# Changing the loops of a nanobody against a PqqD family protein

The target was a PqqD family protein from Bacteroidales.

Target sequence: MKIKKGFTLHQVGDEYIIMQSGTGNVDFSNIISLNPTAARLWKSVEGKEFDVKMLTIYLTEHYEVEADTAACDARQVIKDWLKAGIIE

Starting nanobody, numbered sequentially along its chain: EVQLVESGGGVVQPGGSLRLSCAASGFTLSVAGTAWYRQAAGIERELIASILSSGITDYVDSVKGRFTISRDNSENTMYLQMNSLRAEDTGLYYCARESFSGLGPGYWGQGTLVTVSS

This is the structural model for those sequences.
């Protein structure tokens, strides 16, 4: 899986947003807000092909989470991003 | 196994105060953002207060100045101090761990009921 072309991450102050490149301008109806934890995960996979295993390893390496919990968290990330139309 | 267990709900008069607790297990509260949601009858759960892994807090306008979210990392417990309670604050209060996707919670507690009645 990979992040679809056209989605870019931007930092606005202490907030992170994802914008679709098709608009060229920021429009609140067309942006997705991410917390810093999600933004770091986004950056780790941006421009790469990834799967549940890669995300699980990322989570166990960067956070104090057990492997079984990290695998569940990784599956939830993929489910959420697929549903939002962000990854393919 | 991730678990979130709420407590501290009850019946209170308007203008009163309650403090809700959310005991977390299976993860450390500083790992991911956590939040309080509430659900009034017939309405979807709504976010009311959040605390990021960094400790930065945020609130919806309807509770600003009245509610305070906090956490105690040594007890792995998150709190919601509710002051100046109103009838419209009545509902089922859930604590939740935010998903690493940034698009909503991945884990929920069972809920604790708060009833504000005269």

Every structure and every shift in binding described here came from computation, with nothing measured.

## CDR1 and the CDR3 glycine

The first candidate, T28N/G102E, changed both CDR1 and CDR3, and predicted binding was reduced. In the starting design, binder T28 had grazed target E64, while binder G102 lay lightly against target S33, L34, N35 and A38. Afterwards the nanobody could not be placed with confidence. A charged glutamate may have been hard to fit where glycine had needed so little room, but neither change was tried alone. The starting design remained the reference, the design to beat.

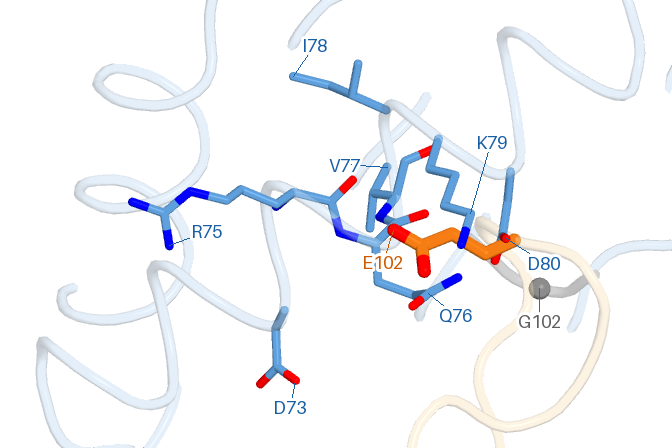
G102E is laid onto the earlier pose near target D73, Q76, V77 and D80, with the old side chain gray, the new one orange and target residues blue. Dashes in these pictures mark polar contacts in a single prediction; the text follows the consensus of the predictions, so the two can differ.

Next came T28A/A32L, both in CDR1, and the modelled interaction got stronger. Binder A28 gave up the faint touch on target E64. Binder L32 settled against target T37, where alanine had made no lasting contact, and binder E98 gained a hydrogen bond to target N35. Leucine's longer nonpolar side chain could suit the methyl group of a threonine, although the gain belonged to the pair. Both changes entered the reference.

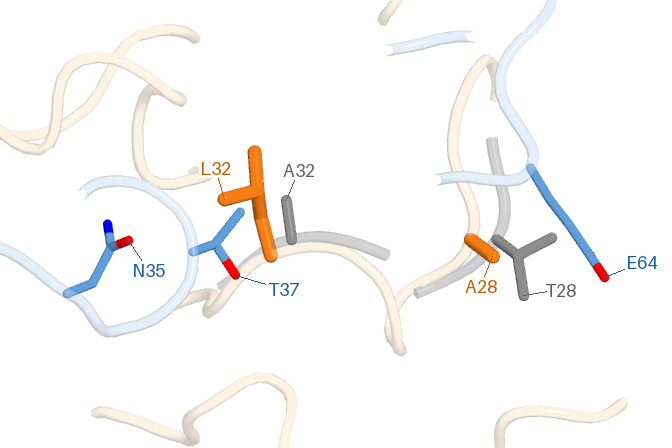
T28A and A32L are shown with target N35, T37 and E64.

L29I, a swap between isomers in CDR1, was predicted to be advantageous. Neither residue held a contact with the target. Elsewhere, however, the backbone of binder G26 gained hydrogen bonds to target T69 and the backbone of target E66, and the backbone of binder E1 bonded to target D68. Isoleucine branches closer to the main chain, so it may have adjusted how the loop sat. L29I was carried forward.

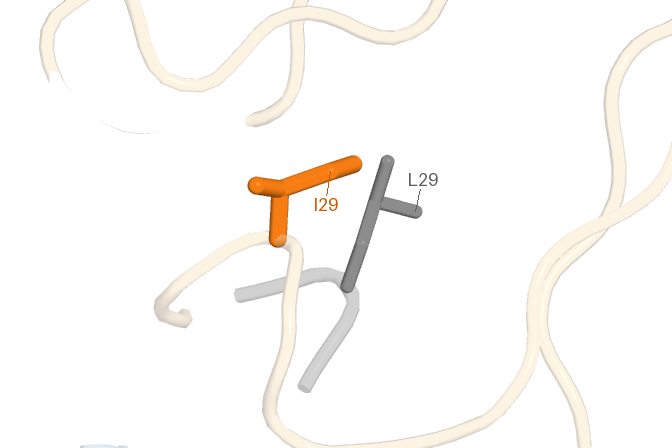
L29I is shown, with no target residue near enough to draw.

## CDR3 and the target's helices

With E98R/S101M/L103V, all in CDR3, the modelled interaction got much weaker. In the reference, binder S101 had nestled against target V77 and D80, hydrogen bonding to D80 and, through its backbone, to target W81. Binder L103 had rested on D80 and W81, and binder E98 had only brushed target N35. The candidate had no reliable pose. Trading a small hydroxyl-bearing residue for methionine was a plausible cause, but the charge reversal and the shorter valine could also have contributed. The reference stayed as it was.

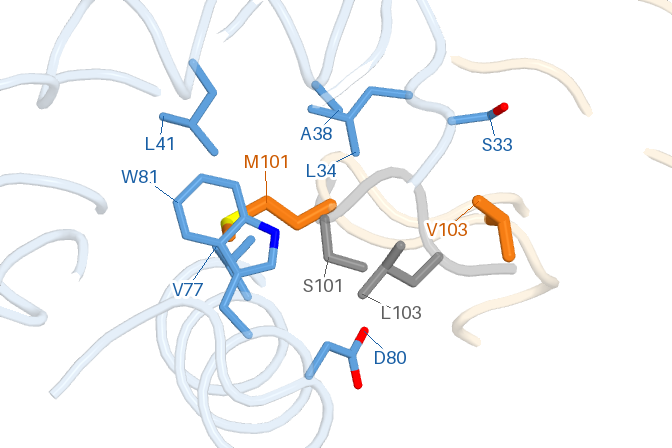
S101M and L103V are laid onto the earlier pose beside target V77, D80 and W81.

L32A/S99N/F100P made the nanobody far less likely to bind, by the model, and was dropped. Binder F100 had sat among target T37, L59, Y63, V65 and D73, a largely nonpolar setting suited to an aromatic ring. Binder S99 had hydrogen bonded to target D80, and binder L32 had leaned on T37. No convincing complex emerged. Proline could hardly cover the ring's surface and would restrict the loop's backbone, though its share of the damage was not isolated.

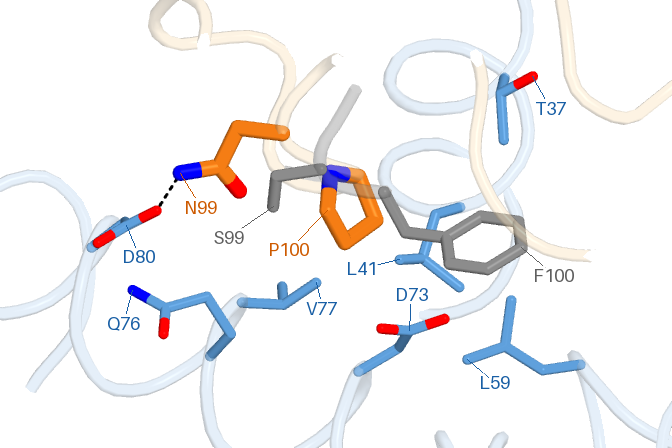
F100P and S99N appear with target T37, L59, D73 and D80.

The following candidate, G26Q/F100K, was expected to reduce affinity sharply. Binder G26 had supplied backbone hydrogen bonds to target E66 and T69, and binder F100 had covered the patch around target L59. The new placement was too uncertain to read contacts from. Lysine might seem a partner for target D73, but it probably brought a charge into greasy surroundings, and glutamine may also have disturbed CDR1. Neither change was kept.

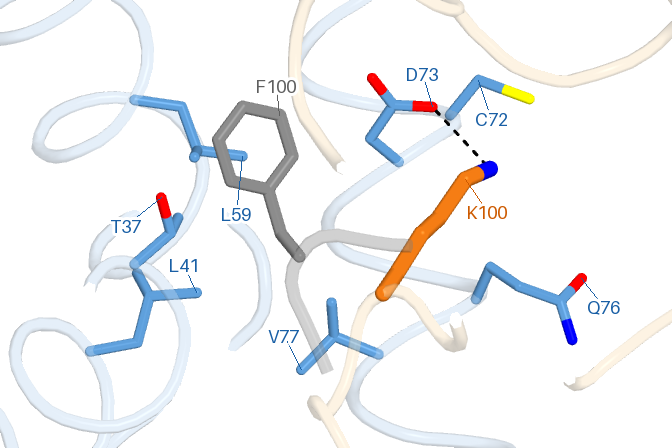
F100K is shown among target T37, L41, L59, D73 and V77.

## CDR2 and its neighboring loops

In CDR2, L52T improved predicted binding. Neither leucine nor the smaller, more polar threonine made a steady contact with the target. Binder E1 even lost backbone hydrogen bonds to target D68 and T69, and binder V31 came away from target E64. The contacts did not explain this gain. L52T joined the reference.

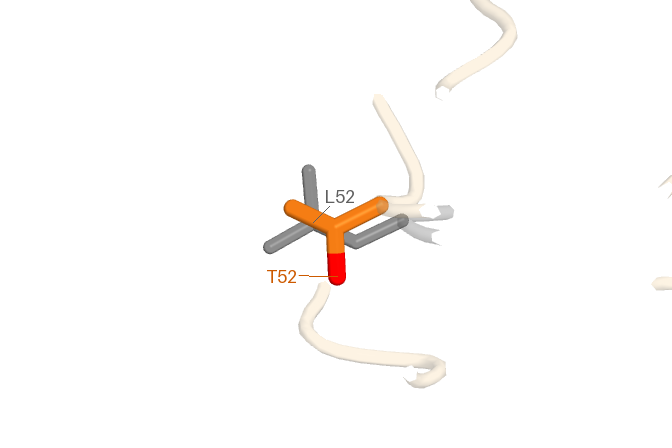
L52T is shown without target residues, as none lies close enough.

F100L/S101Y, in CDR3, was predicted to be severely damaging. It removed the ring that had met target L59, Y63 and V65, and added a ring where serine had fitted against target V77, D80 and W81. No dependable pose remained. Tyrosine retains a hydroxyl but holds it much farther from the backbone, so it probably could not reproduce serine's bond to D80. Leucine may also have filled its site less well. The reference stood.

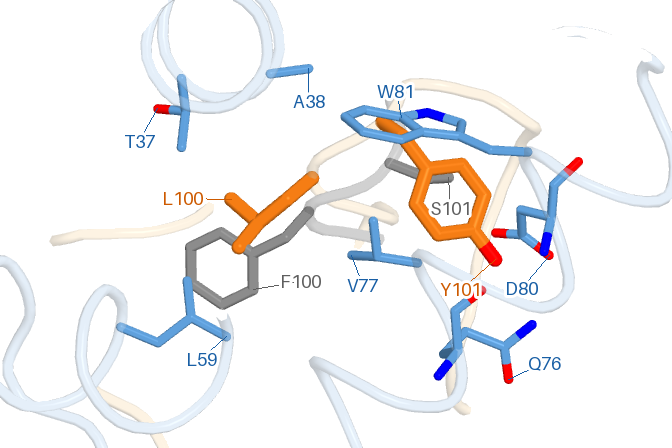
F100L and S101Y are overlaid on the earlier pose with target T37, L59, V77, D80 and W81.

I56R/E98D/L103F spanned CDR2 and CDR3, and left predicted binding essentially unchanged. Binder position 56 had no steady partner before or after, and the shorter D98 merely brushed target N35, to which E98 had hydrogen bonded. Binder F103 kept leucine's contacts with target D80 and W81 and reached target I32, A84 and I86 as well. Meanwhile binder S99 lost its bond to D80, and binder S101 its packing against W81. Gains and losses apparently cancelled, and the candidate was not adopted.

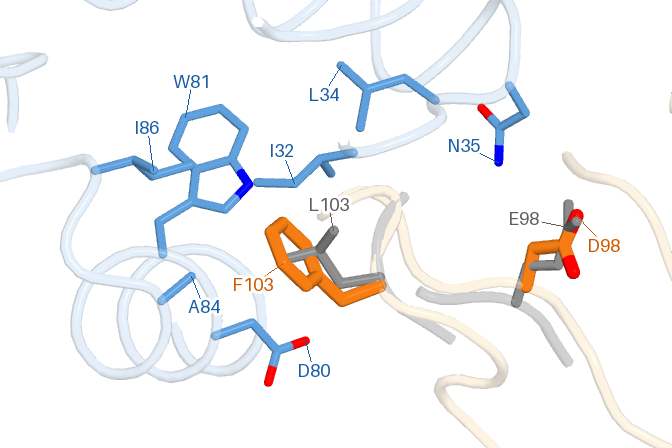
L103F and E98D are drawn with target I32, N35, D80, W81, A84 and I86.

## Around target D80 and W81

For L32Q/S99A/S101L, predicted binding fell steeply. Both binder serines had hydrogen bonded to target D80, and neither replacement side chain could do so. Glutamine also put a polar group where binder L32 had met target T37. With no trustworthy pose to inspect, one reasonable inference was that the aspartate had been left without its hydroxyl partners. The reference was retained.

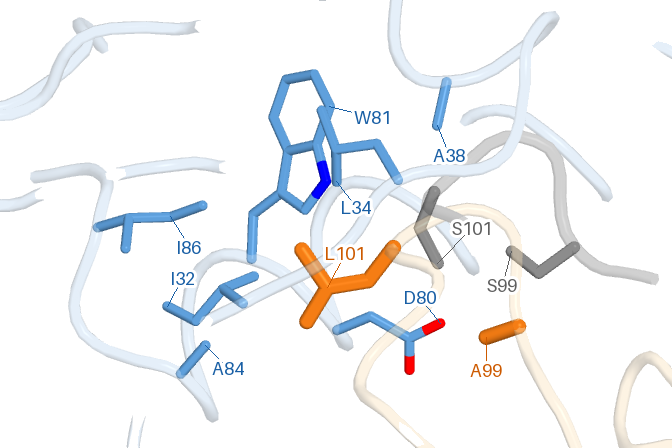
S101L and S99A are shown with target L34, A38, D80 and W81.

L103F on its own was predicted to be tolerated, with no clear gain. The ring lay on target D80 and W81 and extended to the nonpolar target residues I32 and A84. However, the hydrogen bonds from binder E98 to target N35 and from binder S99 to D80 disappeared, as did the packing of binder S101 against W81. The wider coverage seemed to come at its neighbors' expense, and the reference kept leucine.

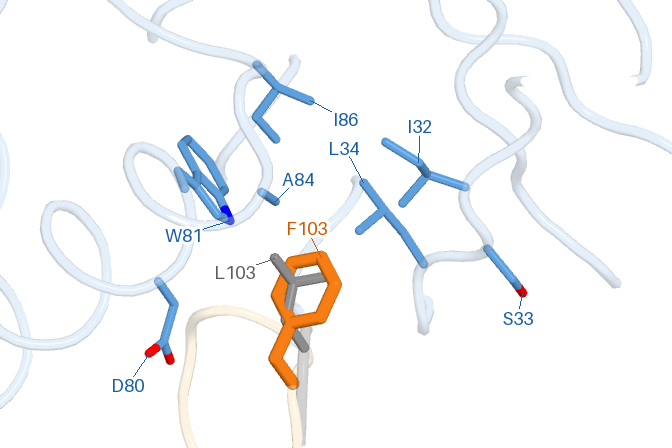
L103F is shown beside target I32, D80, W81 and A84.

S99N/F100L/S101M replaced consecutive CDR3 residues, and the modelled interaction became far weaker. The original stretch had joined hydrogen bonds to target D80 with aromatic packing around target L59 and Y63. Its replacement found no settled position on the target. This suggested that a ring flanked by small polar residues was a good match here, without showing which loss mattered most. The candidate was set aside.

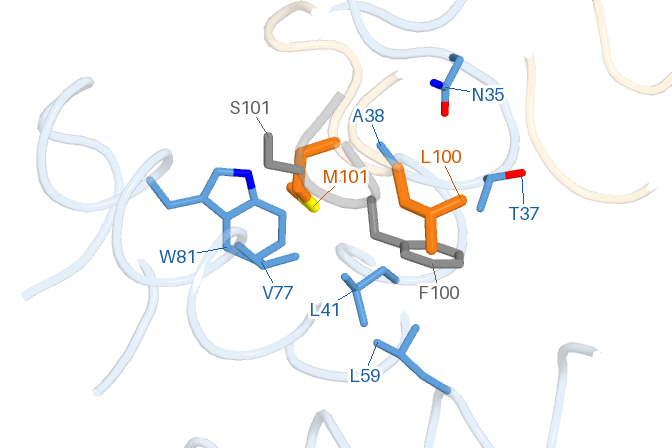
F100L and S101M are laid onto the earlier pose near target T37, L59, V77 and W81.

## Across CDR1 and CDR3

G33A added a methyl group in CDR1, and the nanobody was about as likely to bind as before, by the model. Neither glycine nor alanine engaged the target steadily, so the position apparently had room for a small addition. The reference did not change.

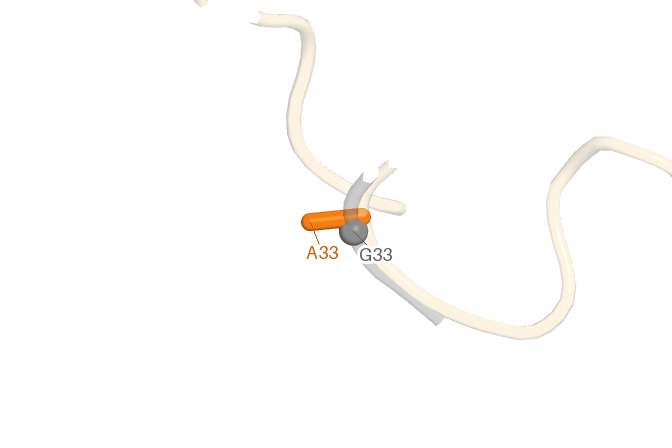
G33A is shown, with no target residue within drawing distance.

S101F, alone in CDR3, greatly reduced predicted binding and was discarded. Serine had fitted against target V77, D80 and W81, bonding to D80 and, by its backbone, to W81. With phenylalanine the model could not position the nanobody reliably. Here the effect could be assigned to a single position. Excess bulk, loss of the short hydroxyl side chain, or both would explain it, and would also fit the candidates carrying methionine, tyrosine or leucine there.

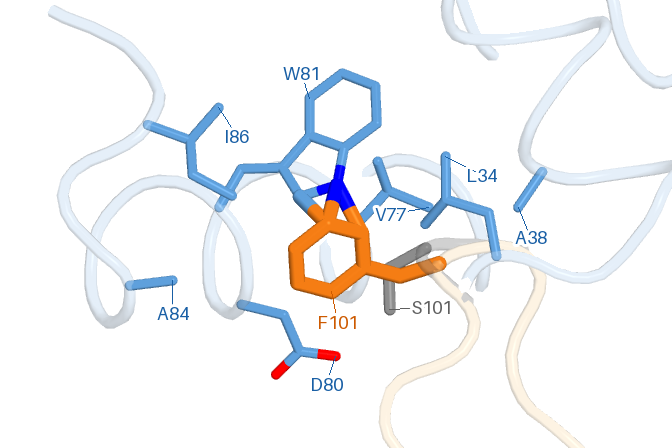
S101F appears with target L34, A38, V77, D80 and W81.

L32A/F100I was expected to reduce affinity by a large margin. This time the new contacts could be read. Binder A32 only skimmed target T37, where leucine had packed. Binder I100 kept target T37 and D73 and picked up V77, but lost the ring's contacts with L59, Y63 and V65. Binder G26 also lost its backbone bond to target E66, and binder F27 and S101 stopped packing against target V65 and W81, respectively.

A new backbone bond from binder V31 to T37 and a contact between binder L103 and target I32 evidently did not compensate. The smaller side chains may together have loosened the seating of both loops. Neither was carried forward.

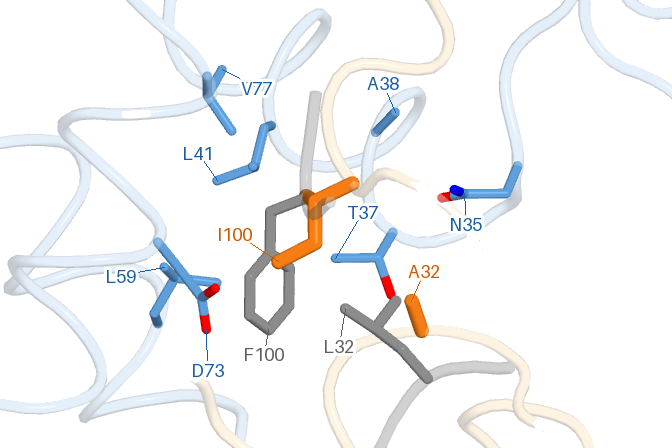
F100I and L32A are shown with target T37, L59, D73 and V77.

G26Y/G33A/L103F combined changes in both loops, and the modelled interaction got stronger. Binder Y26 kept the backbone bond to target E66 and lost the one to target T69, but now packed against both residues. Binder A33 still had no steady contact, F103 added target I32 and A84 to D80 and W81, and binder V31 gained target V65. Once more, binder S99 lost its bond to D80 and S101 its packing on W81.

Since G33A and L103F had each been neutral alone, the tyrosine's added surface was the likeliest source of the gain. It was never tried alone, however, so the changes may have worked together. This candidate became the reference.

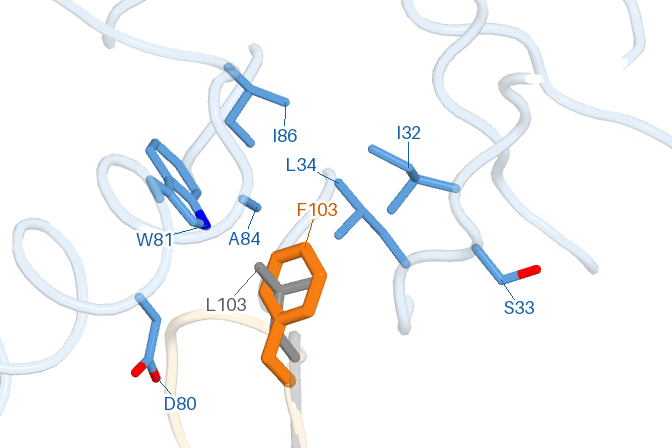
L103F is drawn with target I32, L34, D80, W81 and A84.

## The interface as a whole

The best design overall carried G26Y/T28A/L29I/A32L/G33A/L52T/L103F. Its predicted binding was much improved over the start, and its interface was modelled with confidence.

Final sequence: EVQLVESGGGVVQPGGSLRLSCAASYFAISVLATAWYRQAAGIERELIASITSSGITDYVDSVKGRFTISRDNSENTMYLQMNSLRAEDTGLYYCARESFSGFGPGYWGQGTLVTVSS

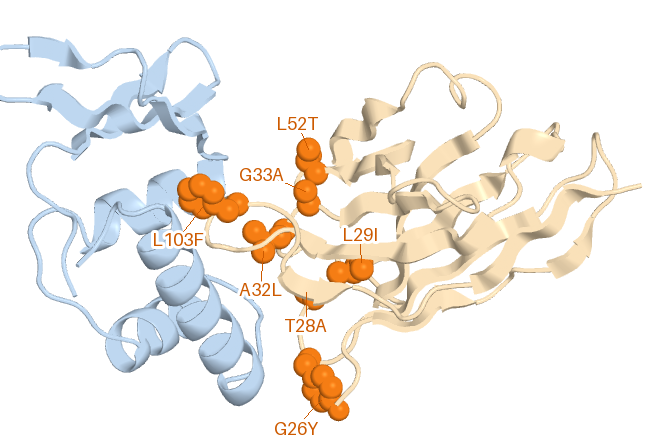
The whole final complex is shown with the target pale blue, the binder pale orange and the side chains that differ from the start as orange spheres.

Above all, the predictions favored an aromatic ring beside a small polar residue in CDR3. Binder F100 covered target T37, L59, Y63, V65 and D73, while binder S101 fitted against target V77 and hydrogen bonded to D80 and W81. Polar contacts surrounded this core: binder R97 formed a salt bridge with target D73, binder Y107 bonded to D73 and the backbone of target T69, and binder E98 bonded to target N35. R97 and Y107 were never varied. Binder position 103 accepted leucine or phenylalanine, and the bond from binder S99 to D80 could be spared when F103 was present.

In CDR1, the favored design had backbone bonds from Y26 and A28 to target E66 and E64, with F27 and V31 against the target's Y63 and V65 patch and a leucine at position 32 reaching target T37. Binder I29 and T52 helped without steady contacts of their own, so positions off the interface also deserved attention.

The predictions argued against a bulky residue at binder position 101. They also cautioned against replacing F100 with an aliphatic residue, lysine or proline, and more tentatively against glutamate at position 102, although those changes were only ever tried alongside others.